# Side-chain substitutions in a minibinder for a GntR-type protein

The target is an HTH gntR-type domain-containing protein from Actinomycetes, a relative of the bacterial transcription regulators that grip DNA with a helix-turn-helix motif. The site is a mostly helical surface, where exposed leucines lie among charged and polar side chains.

Target sequence: MTPQQVCRALRDDIIRGDFVSGQRLTEDTLAERYGVSRVPVREALRTLEAEGFASSRPYAGTFVAELTEAEAADLLEIRALLEPLCASRAATRRSPEQLGRLKELTSLGQAAVRDGRLDELARLNSRFHEVLAEASGSALLAQLITQLSWKIAWVYAVELPRRAEDSWDEHEQICAALEAGDAERAHTVVAEHIAHAASAYRLRQRGGADG

Starting binder, 64 residues: SDEDDEKLAAGLDGPGDYLEYPNPGNMFASDAIIVLKDEDGNELLRVTFSELIRMLRRYVERQR

Computed backbone of the complex, before any changes:
Amino acid sequence: MTPQQVCRALRDDIIRGDFVSGQRLTEDTLAERYGVSRVPVREALRTLEAEGFASSRPYAGTFVAELTEAEAADLLEIRALLEPLCASRAATRRSPEQLGRLKELTSLGQAAVRDGRLDELARLNSRFHEVLAEASGSALLAQLITQLSWKIAWVYAVELPRRAEDSWDEHEQICAALEAGDAERAHTVVAEHIAHAASAYRLRQRGGADG
Amino acid sequence: SDEDDEKLAAGLDGPGDYLEYPNPGNMFASDAIIVLKDEDGNELLRVTFSELIRMLRRYVERQR
Repeated sequence: MTPQQVCRALRDDIIRGDFVSGQRLTEDTLAERYGVSRVPVREALRTLEAEGFASSRPYAGTFVAELTEAEAADLLEIRALLEPLCASRAATRRSPEQLGRLKELTSLGQAAVRDGRLDELARLNSRFHEVLAEASGSALLAQLITQLSWKIAWVYAVELPRRAEDSWDEHEQICAALEAGDAERAHTVVAEHIAHAASAYRLRQRGGADG
Repeated sequence: SDEDDEKLAAGLDGPGDYLEYPNPGNMFASDAIIVLKDEDGNELLRVTFSELIRMLRRYVERQR
């Protein structure tokens, strides 16, 4: 496995909960788990630390990070700024192939909702927003969205199915705005989509914390 | 600055531009340092994440 492959595998394991917040991550344990030497593991840990999934403590080692309420709020606010910008740009910059991929992802997500295949929804959702950011024609926006999507997927892993049907209907509306080349409509629909997701997150946190 | 806002706007259209995070840790913390580089590796912009977000807000407002 390359360092990039180790990084992806460890990130997925953290998001899935195989490693919990505050858990110690040792190079030897991870090297054994992924069947690699410590070198690619060390590189993967540096990348995950930069992404905010891991943190190092002097003389204590590397640990799975904690995502605070303030950090989650900041991430949701940043998403609300960036993703509508991506959508408005994509309305006039997307290729027919990119629009086709967005429509295909929407169909797959709607089918996964109907069939109760909830474990696929987070991946499909992340891929939709990544393709949307790519369609904006900006490598900068695509990089920002990719990094943000991974942390948001971590926050929403348990809660995503609760909004699944509405969320995937909203993805269909996004595709329609892009097909029409309507930048203002694309911006508005995505802004509302992100606002619905943020509201759902805030309500879960208030209820989940038992007030 | 106006010059930094123009660099960000150009970076949004630059297919070779990329972000670098010289300070490891939570890269989305408001005080995290973000470096925008061109495809040759030249530093174009160095800002905190909170500054980047304020600049993006101004960019969005100008599009309207």

All structures and outcomes here are computed, with no affinity measurements behind them.

At the start, the binder's second helix lies against target I78, L81, L82 and L85. Its first helix and its strands cover target L140, L141 and L144, and binder D13 forms a salt bridge with target R89. A binder loop carrying N26, M27 and F28 reaches target A50, E51, E71 and the stretch from Q147 to K151.

In each round, a script makes one or two substitutions in the working design, the best one so far, and the variant is compared with it.

## Round 1: M27Y and L56Q

With M27->Y and L56->Q, the binder is far less likely to bind, by the model. No reliable pose emerges, so only the old contacts offer clues. Binder M27 rests against target A50, E51 and Q147, and binder L56 against target L82. Tyrosine may be too rigid for the loop's niche, or glutamine too polar for a leucine partner. Neither substitution is kept.

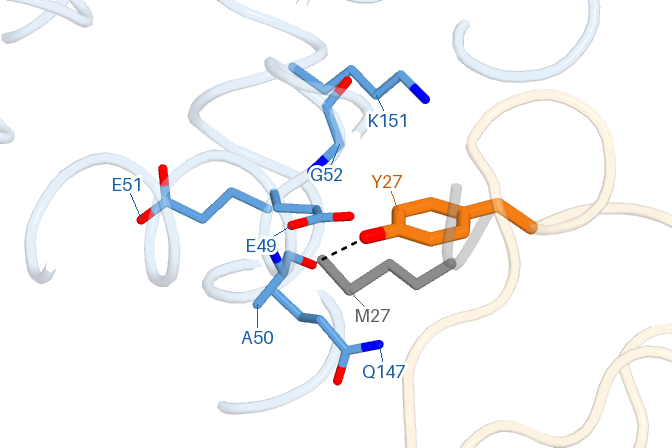
M27->Y near target A50, E51 and Q147, with the old side chain in gray, the new one in orange and target residues in blue. Dashes in these pictures mark polar contacts in a single prediction; some don't hold up in repeat predictions, and the text doesn't count them.

## Round 2: L12R and D13K

The pair L12->R and D13->K underperforms badly in silico, and the model cannot place the binder with confidence. In the working design, L12 touches target L140 and L141 while its backbone hydrogen-bonds to target R89 and S138. Binder D13 pairs with that same arginine. The variant gives up both a hydrophobic side chain and a salt bridge, and the new positive charges plausibly repel target R89.

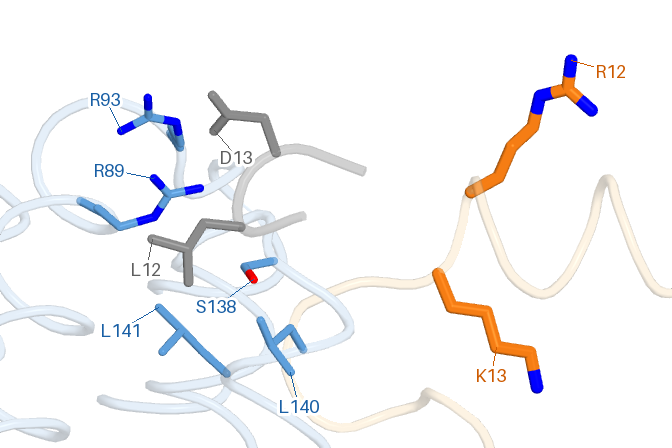
L12->R and D13->K, with the variant laid onto the earlier pose beside target R89, S138, L140 and L141.

## Round 3: F49W and L52E

Combining F49->W with L52->E is computed to be strongly unfavorable. Again there is no dependable pose. Binder F49 normally leans on target I78, and binder L52 only grazes target L144. Glutamate could be costly so close to hydrophobic side chains, where it would have to shed water, but this round cannot separate that from the larger ring. The starting design stays.

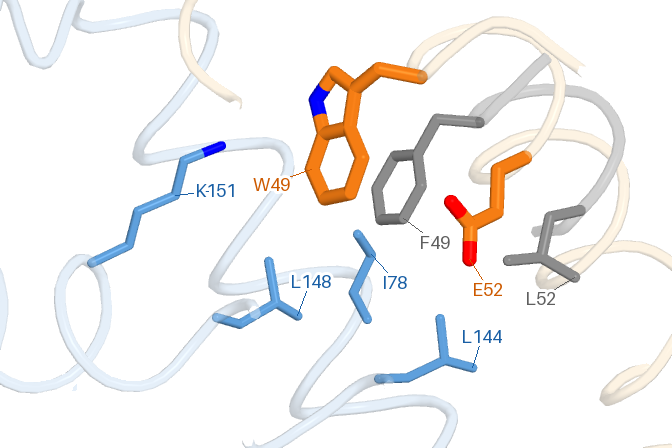
F49->W and L52->E near target I78, L144, L148 and K151.

## Round 4: L12I

On its own, L12->I is superior by the score and becomes the working design. Binder I12 retains the backbone hydrogen bond to target S138 and the contact with target L141, but loses those with target R89 and L140. Binder F28 also lets go of target L75. Isoleucine is just as nonpolar as leucine and branches nearer the backbone, which might fit better here, although the contacts do not explain the gain.

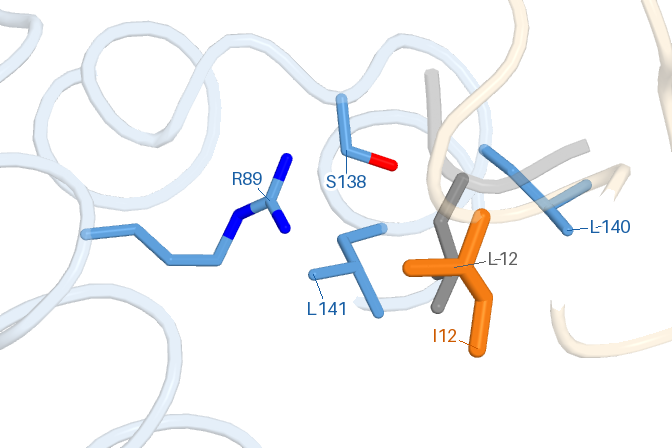
L12->I beside target R89, S138, L140 and L141.

## Round 5: I12P

The substitution I12->P is far inferior by the score. The model no longer settles on a pose, leaving no evidence for the contacts that binder I12 makes with target S138 and L141. Proline lacks a backbone NH and restricts the chain's geometry, so it probably distorts the first helix just where the backbone meets the target. Isoleucine stays.

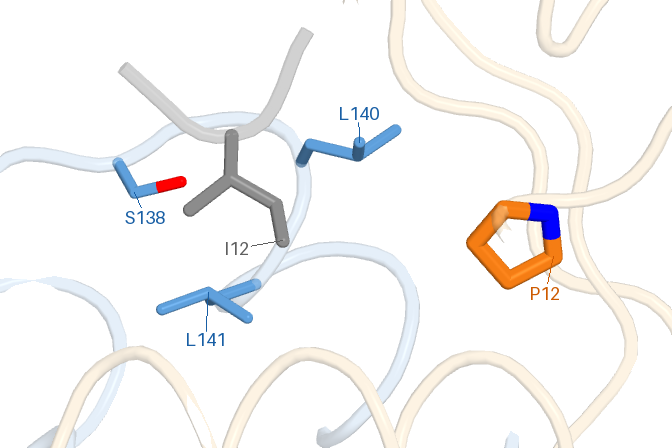
I12->P, with the variant laid onto the earlier pose near target S138, L140 and L141.

## Round 6: E6A and Y18N

Together, E6->A and Y18->N make the design much less likely to bind, by the model. Binder position 6 has no lasting target contact with either residue. Binder Y18, on the first strand, brushes target L140 and Q143, and asparagine loses even that.

The pose also moves. Binder Y59 gains a hydrogen bond to target R89, but binder N26, F28 and V60 lose contacts with target E71, Q147 and L81, respectively. The pair is discarded.

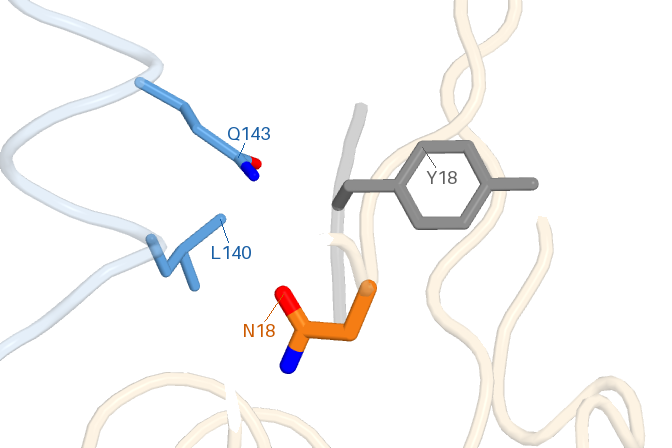
Y18->N near target L140 and Q143.

## Round 7: G14S and F49W

A variant carrying G14->S and F49->W outperforms the working design in silico and replaces it. Binder W49 keeps the phenylalanine's contact with target I78 and extends to target L144 and L148. Binder S14 lightly touches target A139, where glycine had no steady partner, and binder M27 loses contact with target Q147.

The larger ring may cover more hydrophobic surface, or serine may steady a flexible loop; either could account for the gain. Since tryptophan is tolerated here, L52->E becomes the likelier cause of the round 3 result.

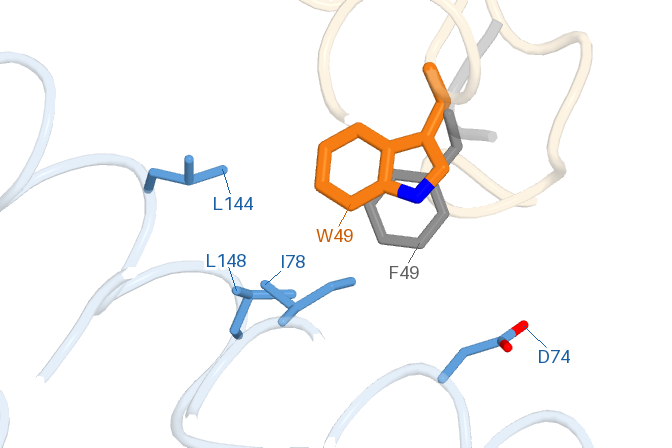
F49->W among target D74, I78, L144 and L148.

## Round 8: F28M and V60I

The model computes F28->M with V60->I to be highly unfavorable. Binder F28 sits against target L148, whereas M28 merely skims target A50, E51 and G52. Binder I60 touches target L81, as valine does.

In the shifted pose, binder L19 loses its backbone hydrogen bond to target Q143. New contacts appear from binder I12, L52 and I53 to target R89, L144 and L81, respectively, without rescuing the design. A flat, rigid ring may anchor the loop better than methionine can, though V60->I could share the blame. Neither is kept.

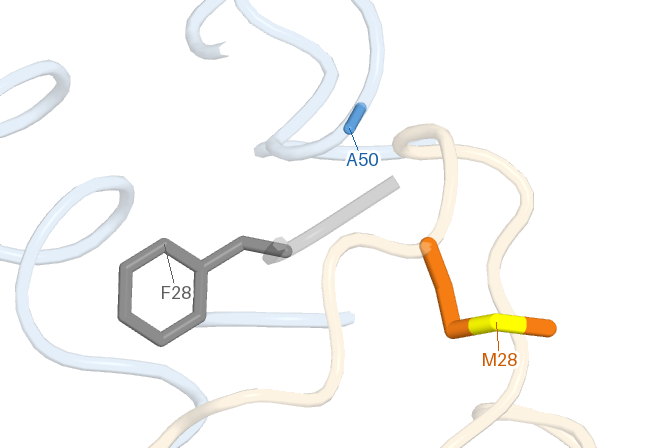
F28->M near target A50, with the old binder laid onto the new pose.

## Round 9: D13W and L56Y

Introducing D13->W and L56->Y leaves the binder far inferior by the score, with no trustworthy pose. Tryptophan cannot reproduce the salt bridge from binder D13 to target R89, and tyrosine may crowd the spot where binder L56 meets target L82. Both positions have now featured in two sharp declines, but always alongside another substitution, so their individual importance remains an inference.

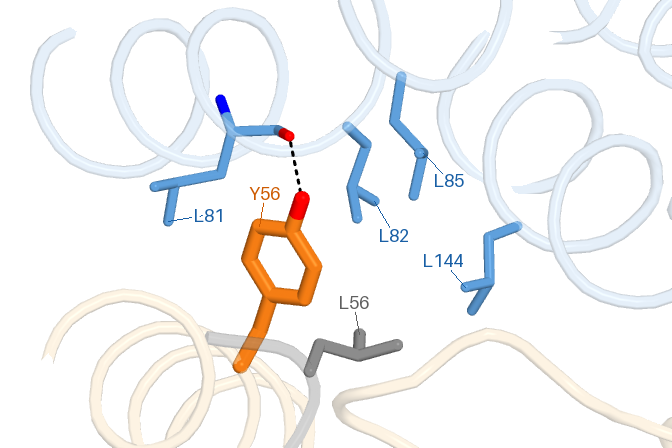
L56->Y near target L81, L82, L85 and L144.

## Round 10: Y18N

Made alone, Y18->N underperforms by a wide margin in silico and is dropped. The tyrosine's light touch on target L140 and Q143 disappears, and the binder repositions. Binder L19 loses target L140 and its backbone hydrogen bond to target Q143, while binder W49 loses target L144. Binder Y21, P24 and L36 pick up target Q143, Q147 and L144, respectively.

This substitution could therefore explain round 6 without E6->A. Tyrosine favors strands much more than asparagine does, so its job may be to hold neighboring L19 in position.

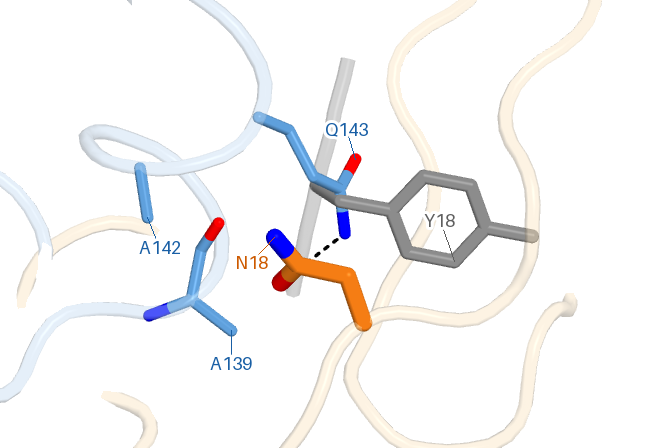
Y18->N near target A139, A142 and Q143, with the old binder laid onto the new pose.

## Round 11: G11I

With G11->I, the design is less likely to bind, by the model. Yet it gains contact: isoleucine presses against target L140, which the glycine hardly reaches, and binder L19 adds packing against target Q143. The contacts do not explain the decline. Perhaps this part of the first helix needs glycine's small size or backbone freedom. Glycine stays.

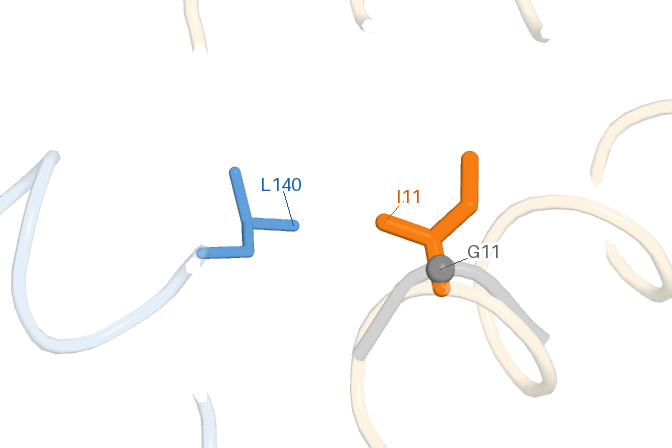
G11->I beside target L140.

## Round 12: L19A and W49N

The combination of L19->A and W49->N is computed to be unfavorable. Binder L19 lies on target L140 and L144 and hydrogen-bonds to target Q143 through its backbone, but alanine holds none of these. Binder N49 touches target D74 and I78, giving up the tryptophan's reach to target L144 and L148.

The pose changes, bringing binder Y18 against target A142, Q143 and T146 and taking binder Y21 off target Q147. Both substitutions remove hydrophobic bulk from the target's leucines, a reasonable explanation for the loss, and both are discarded.

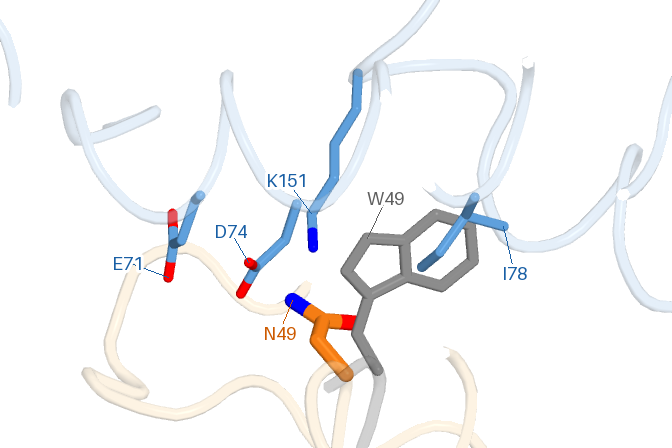
W49->N near target E71, D74, I78 and K151, with the old binder laid onto the new pose.

## Round 13: M27R and W49F

Pairing M27->R with W49->F gives a design that is superior by the score, and both are carried forward. Binder M27 had made a backbone-to-backbone hydrogen bond with target A50 and leaned on target E51; R27 simply rests against target A50. Binder F49 keeps target I78 but gives up target L144 and L148, while binder L19 gains packing against target Q143.

These contacts offer no clear reason for the gain. Arginine might suit the negative charge of nearby target E49 and E51, but no salt bridge is seen.

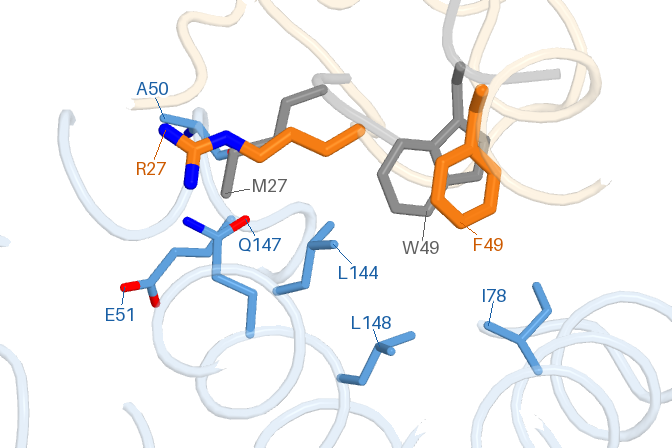
W49->F and M27->R near target A50, E51, I78, L144, Q147 and L148.

## Round 14: F49W and I53V

With F49->W and I53->V, the design performs about the same in silico, so the working design stands. Binder W49 adds target L148 to the existing contact with target I78. Binder V53, like the isoleucine it replaces, also meets target I78. Either both changes matter little, or a gain from one offsets a loss from the other.

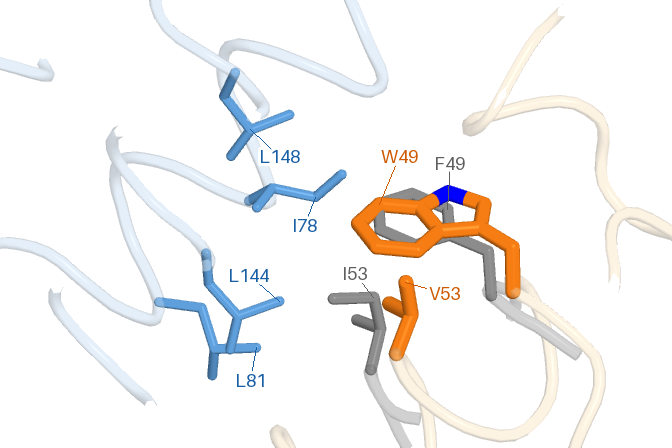
I53->V and F49->W near target I78, L81, L144 and L148.

## Round 15: I53V

By itself, I53->V is computed to be roughly neutral and is not adopted. Binder V53 preserves the contact with target I78 and adds one with target E77. Valine has the same branching as isoleucine with one carbon fewer, which seems sufficient here.

Read with round 14, this suggests that phenylalanine and tryptophan are about equivalent at binder position 49 in this background. That points indirectly to M27->R as the source of the round 13 gain.

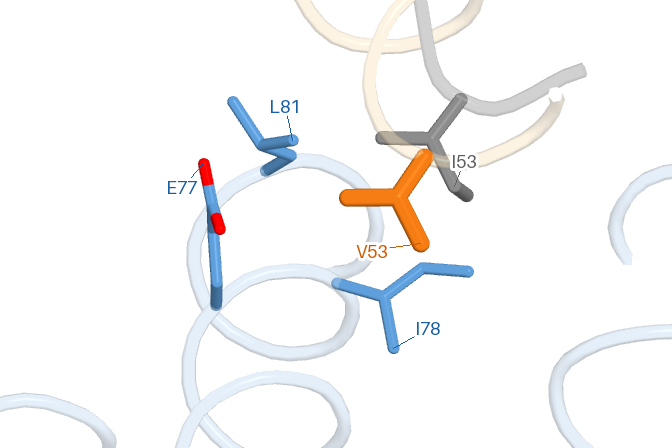
I53->V beside target E77, I78 and L81.

## The resulting design

The best design is the one from round 13, which differs from the start by L12->I, G14->S and M27->R. By the model, it is far more likely to bind than the starting design, and its interface is predicted with confidence.

Final sequence: SDEDDEKLAAGIDSPGDYLEYPNPGNRFASDAIIVLKDEDGNELLRVTFSELIRMLRRYVERQR

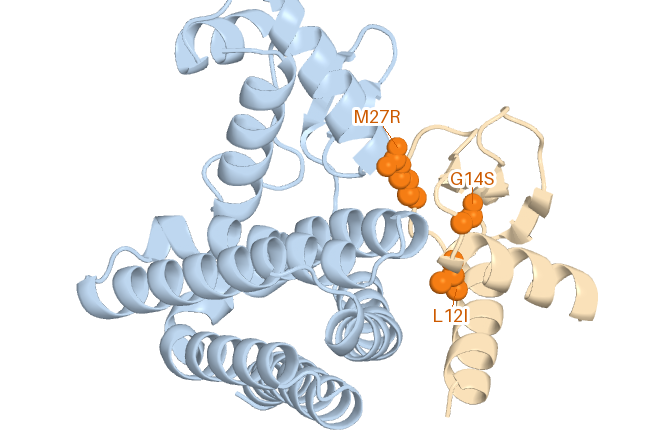
The whole final complex, with the target in pale blue, the binder in pale orange and the side chains that differ from the start as orange spheres.

## What this target wants from a binder

The predictions favor a nonpolar face on the binder's second helix: F49 and I53 against target I78, L56 against target L82, Y59 against target L85, and V60 and the hydrocarbon portion of R57 against target L81. Position 49 accepts phenylalanine or tryptophan, and position 53 isoleucine or valine.

Around target L140, L141 and L144, they favor hydrophobic binder residues I12, L19 and L36. Backbone hydrogen bonds run from binder I12 to target S138 and from binder L19 to target Q143, and acidic binder D13 pairs with target R89. Glycine is preferred over isoleucine at binder position 11, and tyrosine over asparagine at 18, although both hardly touch the target.

In the binder's loop, the favored arrangement has aromatic F28 against target Q147, L148 and K151, with hydrogen bonds from binder Y21 to target Q147 and from binder N26 to target E71. The best design also has arginine at 27, beside target A50, and serine at 14, though neither is tested alone.

The clearest things to avoid in the binder are proline at 12, asparagine at 18 and isoleucine at 11. Paired substitutions also argue, less directly, against positive charge facing target R89, glutamate at 52, glutamine or tyrosine at 56, loss of the ring at 28, and small or polar replacements at 19 and 49. Extra contacts alone do not reliably improve the predicted binding.